Scientist: Our target is an RlpA-like double-psi beta-barrel domain-containing protein from Lentinula, and the binder is a nanobody, numbered sequentially along its chain.

The target: MFMFRTSSFNLVLLATLFCVLEHVASSPNSTSTFEDSAAPAVTTACTGVSPDPPDFLEGEQIGWNAGFYAPGLGACGIVNTDTDFIVAMTHIVFDAYPGYDGVDCNPICNRPIVVTSRIVQGKSVEVTVTDDCVACGNNEIQLSPAAFEQLADESEGLIDVSWSWAN

The starting binder: QVQLQESGGGLVQAGGSLRLSCAASGTTGNFAAAGWYRQAPGKEREFVATINDRGITYYADSVKGRFTISRDNAKNTVYLQMNSLKPEDTAVYYCAVAQRIVGSFDYWGQGTQVTVSS

The two are predicted to dock like this:
Amino acid sequence: MFMFRTSSFNLVLLATLFCVLEHVASSPNSTSTFEDSAAPAVTTACTGVSPDPPDFLEGEQIGWNAGFYAPGLGACGIVNTDTDFIVAMTHIVFDAYPGYDGVDCNPICNRPIVVTSRIVQGKSVEVTVTDDCVACGNNEIQLSPAAFEQLADESEGLIDVSWSWAN
Amino acid sequence: QVQLQESGGGLVQAGGSLRLSCAASGTTGNFAAAGWYRQAPGKEREFVATINDRGITYYADSVKGRFTISRDNAKNTVYLQMNSLKPEDTAVYYCAVAQRIVGSFDYWGQGTQVTVSS
């Protein structure tokens, strides 16, 4: 008689503990989004090019600087490598690009620009915007190594450039 | 893992000042960039200010000359000094940090309410 009652109490306790564990395990931490950077952006990469650019930053953007970086998964959800011809745009342009809502694909994504050296005449490269540069200054871009090498030796570090939207 | 804690929000009258703080914990190094964003009810989140590891700052036009971003690397803390506050500055203010130069902000705070009354 005791054995049956004891077994019944144990089963109830076990069920109650599972309910509590399920409730605790379902408590998401909303104070941090850091490891959400391992986001599924690779499978949801931005595709295509949005309609013609708006009228801001029309023409040649003079007085800019370009560095280089090691590409990976970018803000456009595309995984890139050192040999791709790509650019990370200063967040000042990226975050303010018309039609960007901070959540969906930025309309700047996949747009080509032509970057021209201002220290060596006749050197230009066409690159695709695939990333945001949150640490860039106002007039700064970061090129893939392959793209940067079209303009200067990597030992130059940061070079004077201009750029314009490509057609 | 990095966690961000905002403080210094509250109720203030128009023309007043507030100083927001954002303390980062769970990191052993300087972050490459930090920023402040804000979101008013019924509006999208908007950029306010950024500072990078070279001390270069940038501000939204709506806050230039009134707000100042700064960082104290010894305390892993980012500040937003807000002066000459207007009712239009009423929002939840979020801090953000990035560990890499290129990429989006990696970590975000939970936000602190700023309310500017006329």
């Amino acid at each position: 008689m005791f054995m049956f009652r004891t077994s019944s109490f144990n089963l109830v306790l076990l069920a109650t503990l599972f309910c509590v564990l399920e409730h605790v395990a379902s408590s998401p931490n909303s104070t941090s989004t850091f490891e959400d950077s391992a986001a599924p952006a690779v499978t949801t990469a931005c595709t295509g090019v949005s309609p013609d650019p708006p009228d801001f930053l029309e023409g040649e953007q003079i007085g800019w600087n370009a560095g280089f970086y090691a590409p990976g998964l970018g803000a456009c959800g595309i995984v890139n490598t050192d040999t791709d011809f790509i650019v990370a745009m200063t967040h000042i342009v990226f975050d303010a690009y018309p039609g960007y809502d901070g959540v969906d694909c930025n309309p700047i994504c996949n747009r080509p620009i032509v970057v021209t050296s201002r220290i060596v005449q006749g050197k230009s490269v066409e690159v695709t915007v695939t990333d945001d540069c949150v640490a860039c200054g106002n007039n700064e871009i970061q090129l893939s190594p392959a793209a940067f090498e079209q303009l200067a030796d990597e030992s130059e570090g940061l070079i004077d450039v201009s750029w314009s939207w490509a057609n | 893992q990095v966690q961000l804690q905002e403080s210094g929000g509250g109720l203030v009258q128009a023309g007043g000042s507030l100083r927001l703080s954002c303390a980062a914990s769970g990191t052993t190094g300087n972050f490459a960039a930090a920023g402040w964003y804000r979101q008013a009810p019924g509006k999208e989140r908007e950029f306010v200010a950024t500072i990078n590891d070279r001390g270069i700052t940038y501000y939204a036009d709506s806050v230039k000359g009134r707000f100042t971003i700064s960082r104290d690397n010894a305390k892993n803390t980012v500040y937003l000094q807000m002066n000459s506050l207007k009712p239009e500055d009423t929002a939840v203010y979020y801090c953000a940090v990035a560990q890499r130069i290129v990429g989006s902000f990696d970590y975000w705070g939970q936000g602190t309410q700023v309310t500017v009354s006329s």

Where do they meet?

Colleague: Mainly at the target's Val134 and Ala135 loop, the neighbouring strands, and a helix carrying His91 and Ile92. Every structure and binding outcome here comes from computation, with nothing measured. Each candidate is compared with its parent, the best design so far.

Scientist: Were the binder to carry Val102 to Pro, in CDR3, how would it fare?

Colleague: Likely far worse than the parent. Val102 nestles against the target's Tyr69, Ala88, Asp131, Cys133 and Gln142. The candidate has no reliable pose, but proline may distort the backbone beside the binder's Ile101 and Gly103, which both hydrogen-bond to the target.

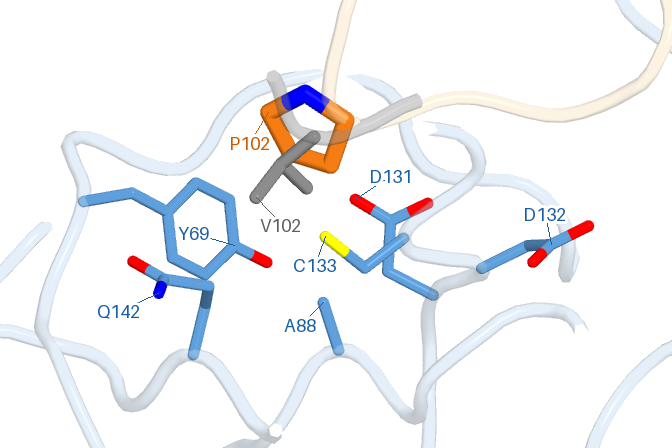
Val102 to Pro, with the old side chain gray, the new one orange, and target residues including Tyr69, Cys133 and Gln142 blue. Dashes in these pictures mark polar contacts in a single prediction; only those that persist from model to model count as bonds in the text.

Scientist: Does binding survive Thr50 to Leu, in CDR2, intact?

Colleague: No, it is predicted to weaken. Thr50 both touches and hydrogen-bonds to the target's His91. Leucine's side chain cannot make that bond, a plausible cause, though the candidate's placement is uncertain.

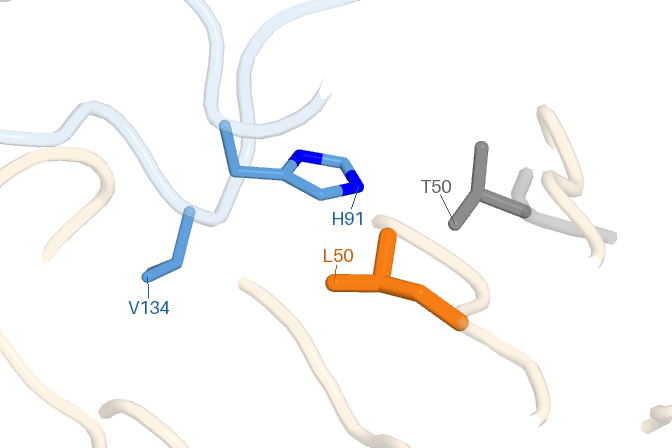
Thr50 to Leu, with the target's His91 and Val134.

Scientist: How do Ile56 to Met and Tyr58 to Asp, both in CDR2, alter the interaction?

Colleague: They leave its predicted strength about the same. The binder shifts, but Met56 grazes the target's Gly137 as isoleucine does, and Asp58 keeps tyrosine's contact with the target's Ile92. The aromatic ring seems dispensable, though neither edit is kept.

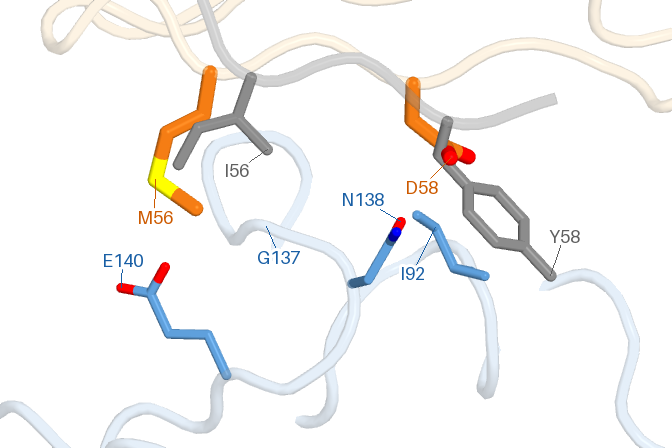
Ile56 to Met and Tyr58 to Asp, with the target's Ile92, Gly137, Asn138 and Glu140.

Scientist: How would Phe105 to Ala with Tyr107 to Arg, in CDR3, fare?

Colleague: Likely far worse, with no dependable pose. In the parent, Phe105 rests on the target's Val134, while Tyr107 has no steady partner. Losing that hydrophobic cover may be the cause, but the edits are not separated.

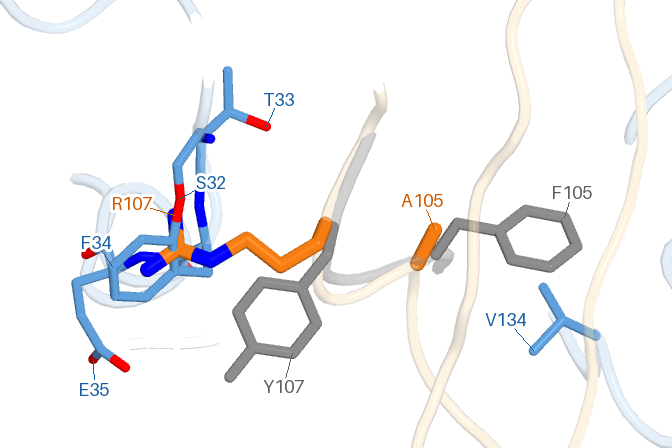
Phe105 to Ala and Tyr107 to Arg laid onto the parent's pose, with the target's Phe34, Glu35 and Val134.

Scientist: Does binding hold with Asn52 to Gly in CDR2 and Ile101 to Phe in CDR3?

Colleague: Yes, it is predicted to stay about level, so the parent stands. Gly52 gives up asparagine's packing and hydrogen bond with the target's Ala135. Phe101 keeps the backbone bond to Ala135, loses the one to Val134, and spreads onto the target's Cys133, Cys136 and Glu140, as well as Gln142. As the binder shifts, its Gly103 bonds to Val134 instead. Gains and losses may cancel.

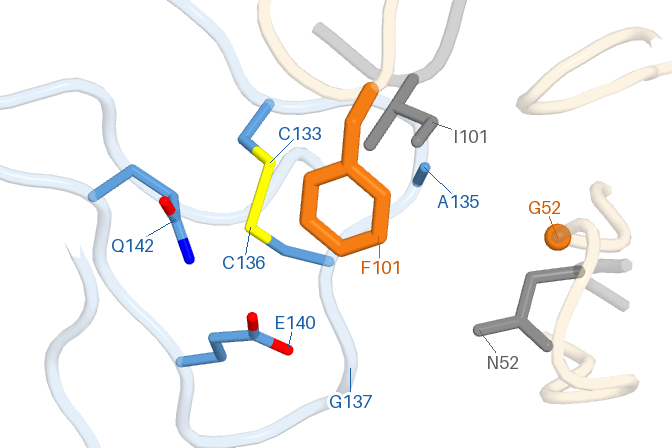
Asn52 to Gly and Ile101 to Phe, with the target's Cys133, Ala135, Cys136 and Glu140.

Scientist: What does Val102 to Leu do to the interaction?

Colleague: It is predicted to be greatly diminished, and no trustworthy pose emerges. Leucine is still hydrophobic, but longer and branched further out. Taken with proline, this suggests that the space by the target's Tyr69 and Cys133 selects for valine's shape.

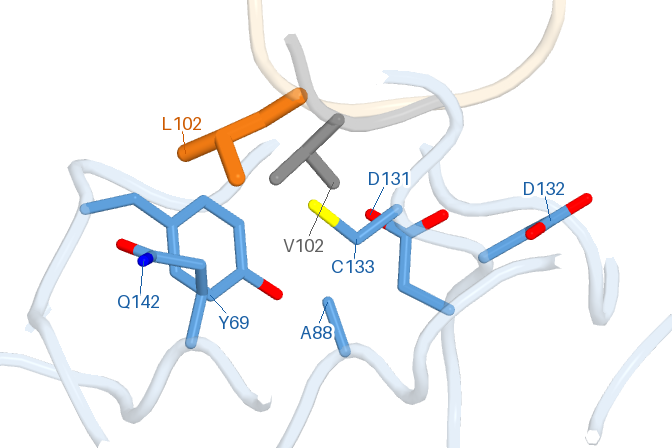
Val102 to Leu, with the target's Tyr69, Ala88, Cys133 and Gln142.

Scientist: How would a candidate carrying Ile56 to Phe compare?

Colleague: Likely worse than the parent. The binder shifts, and its light touch on the target's Gly137 disappears. The rigid ring may fit less easily than flexible methionine, but so faint a contact explains little.

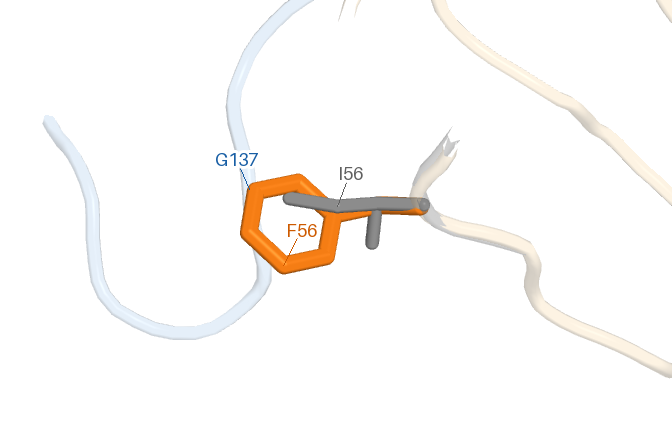
Ile56 to Phe, with the old binder laid onto the new pose beside the target's Gly137.

Scientist: Does binding survive Ile101 to Arg intact?

Colleague: Yes, and it is predicted to improve greatly, making this the new parent. Arg101 retains the backbone bonds to the target's Val134 and Ala135, still lies against Ala135, and adds a side-chain hydrogen bond to that residue's backbone. In the shifted pose, the binder's Gly103 also bonds to Val134 and its Tyr58 reaches the target's Gly137, while its Val102 leaves Ala88 and Asp131. Arginine has donor groups that isoleucine's side chain lacks, which may help secure the loop.

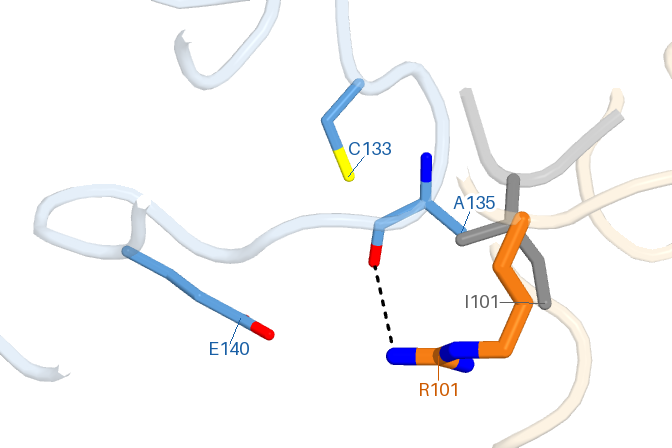
Ile101 to Arg, with the target's Cys133, Ala135 and Glu140.

Scientist: How does Tyr107 to Lys alter the interaction?

Colleague: Predicted binding is essentially unaltered, and the edit is not kept. The pose moves, but neither side chain holds a steady contact with the target.

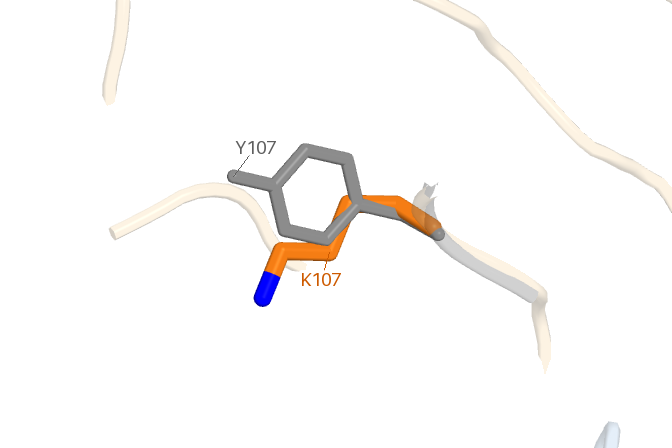
Tyr107 to Lys, with no target residue close enough to draw.

Scientist: Were the binder to carry Tyr58 to Thr plus Arg100 to Asn in CDR3, how would it fare?

Colleague: Likely better than the parent, and both edits carry forward. Thr58 stays against the target's Ile92 and Gly137, lets go of Asn138, and gains a hydrogen bond to His91. Asn100 only brushes the target's Val134, where arginine brushes Leu73 too. Threonine's short reach may place its hydroxyl well, though either edit could contribute. The binder's Arg101 loses its side-chain bond in the shift, so that bond seems inessential.

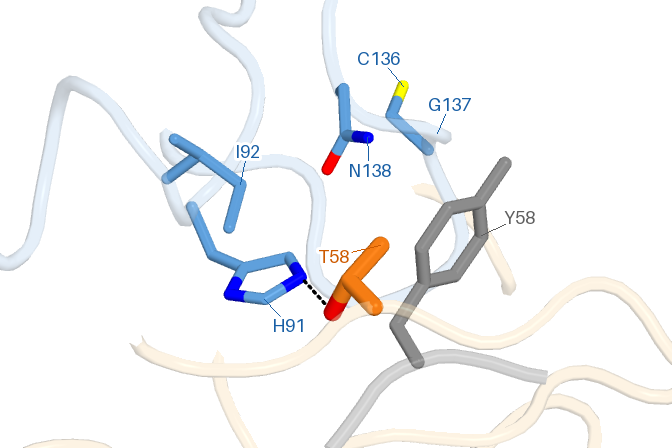
Tyr58 to Thr, with the target's His91, Ile92, Gly137 and Asn138.

Scientist: Does binding hold with Asn52 to Val and Phe105 to Tyr?

Colleague: No, it is expected to weaken sharply, and the binder cannot be placed reliably. Valine cannot replace Asn52's hydrogen bond to the target's Ala135 backbone, and tyrosine brings a hydroxyl toward the target's hydrophobic Val134. The Gly52 candidate also lacks that bond yet holds level, so valine's branching or the hydroxyl may matter more.

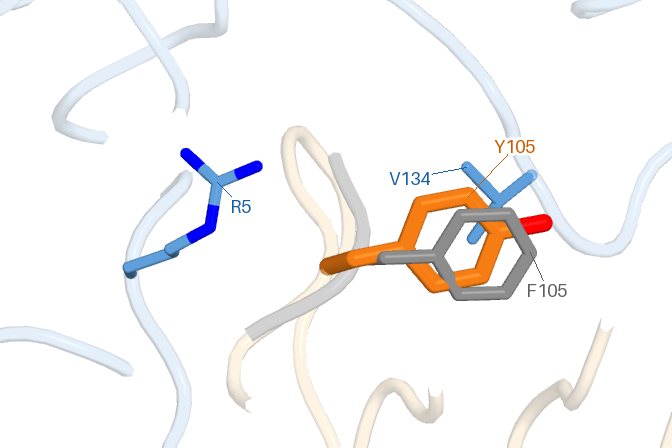
Phe105 to Tyr laid onto the parent's pose, with the target's Arg5 and Val134.

Scientist: What do Thr27 to Trp, in CDR1, and Thr50 to Gln do to the interaction?

Colleague: It is greatly diminished in the prediction. Neither residue at 27 has a steady target contact. Gln50 keeps the bond and packing with the target's His91 and adds a bond to the Val134 backbone, while the binder shifts and its Arg101 regains the side-chain bond. These contacts don't explain the loss, although both leucine and glutamine may be too long for position 50.

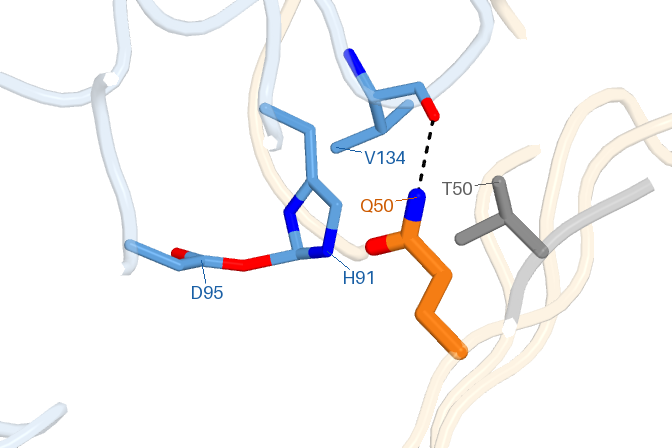
Thr50 to Gln, with the target's His91, Asp95 and Val134.

Scientist: How would Ala33 to Met, in CDR1, with Arg101 to Glu fare?

Colleague: Likely far worse than the parent, with no credible pose. Ala33 sits against the target's Val134 and Ala135, where methionine may not fit. Arg101 also lies on Ala135, and glutamate there could be repelled by the target's nearby Glu140. Either edit could be responsible.

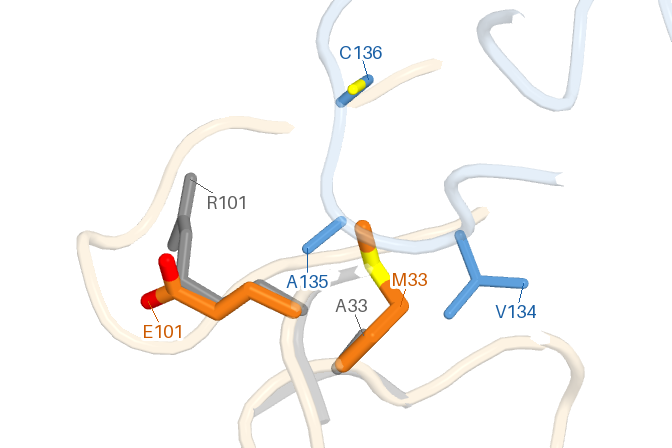
Ala33 to Met and Arg101 to Glu laid onto the parent's pose, with the target's Val134, Ala135 and Cys136.

Scientist: Does binding survive Gly29 to Arg, in CDR1, and Asn100 to Gln intact?

Colleague: Yes, it is predicted to be about the same, so the parent stays. Despite a shift, position 29 still finds no steady partner, and Gln100 skims the target's Val134 just as asparagine does.

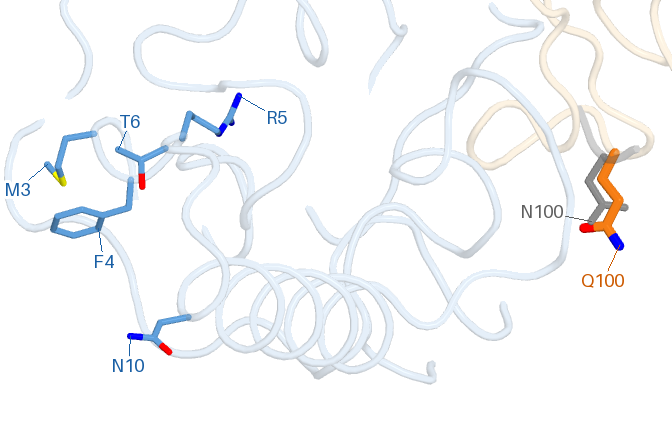
Asn100 to Gln, with the target's Met3, Phe4, Arg5, Thr6 and Asn10.

Scientist: How do Ile56 to Leu and Tyr107 to Lys together alter the interaction?

Colleague: It is predicted to be enhanced, and both are kept. The pose adjusts, with Leu56 extending a light touch on the target's Gly137 to Ala135 and Cys136. Lys107 now rests against the target's Ser37, whereas tyrosine has no steady partner. Lysine alone is neutral in an earlier parent, which points toward leucine or the combination without settling it.

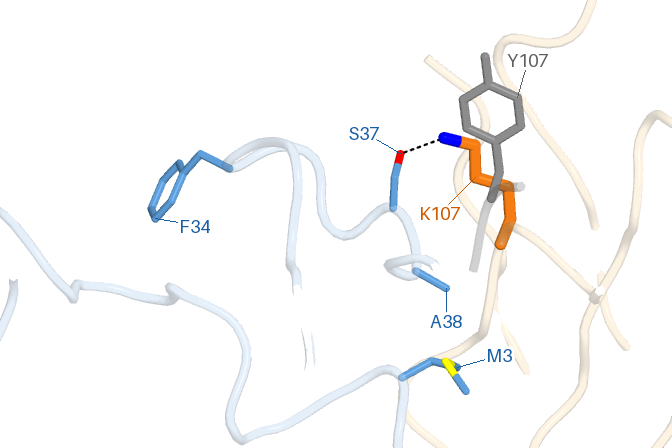
Tyr107 to Lys, with the target's Met3, Phe34, Ser37 and Ala38.

Scientist: Which design is best overall?

Colleague: That one, predicted to bind far better than the start, with a confidently modelled interface. It carries Ile56 to Leu, Tyr58 to Thr, Arg100 to Asn, Ile101 to Arg and Tyr107 to Lys.

Its sequence: QVQLQESGGGLVQAGGSLRLSCAASGTTGNFAAAGWYRQAPGKEREFVATINDRGLTTYADSVKGRFTISRDNAKNTVYLQMNSLKPEDTAVYYCAVAQNRVGSFDKWGQGTQVTVSS

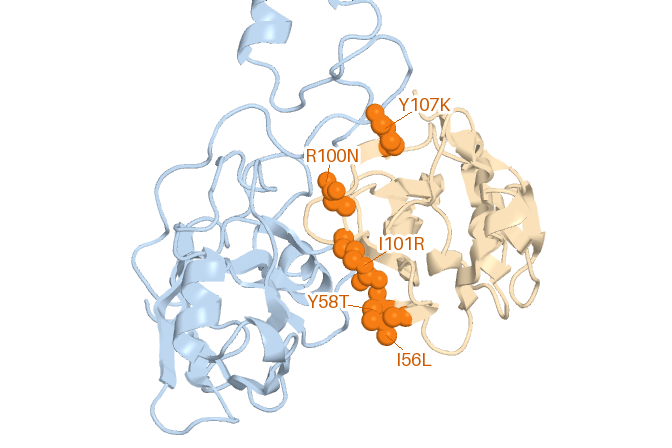
The whole final complex, with the target pale blue, the binder pale orange, and side chains that differ from the start as orange spheres.

Scientist: So what does this target want from a binder?

Colleague: The predictions favor a CDR3 whose backbone pairs with the target's stretch from Asp132 to Ala135. That means arginine at 101, the clearest single gain, then compact valine at 102 and Gly103, with Phe105 covering the target's Val134. The binder's small Ala33 and polar Asn52 meet the same loop.

At the helix, they favor short hydroxyl side chains, Thr50 and Thr58, bonding to the target's His91. The binder's framework contributes in the final model too, with Tyr37 bonding to the target's Asp95 and Phe47 lying along the helix. Binder positions 56, 100 and 107 allow more variety, though phenylalanine at 56 is disfavored.

The predictions argue against proline or leucine at 102 and longer side chains at 50. Less certainly, because those edits come in pairs, they also discourage replacing Phe105, enlarging Ala33, or putting valine at 52 or an acid at 101.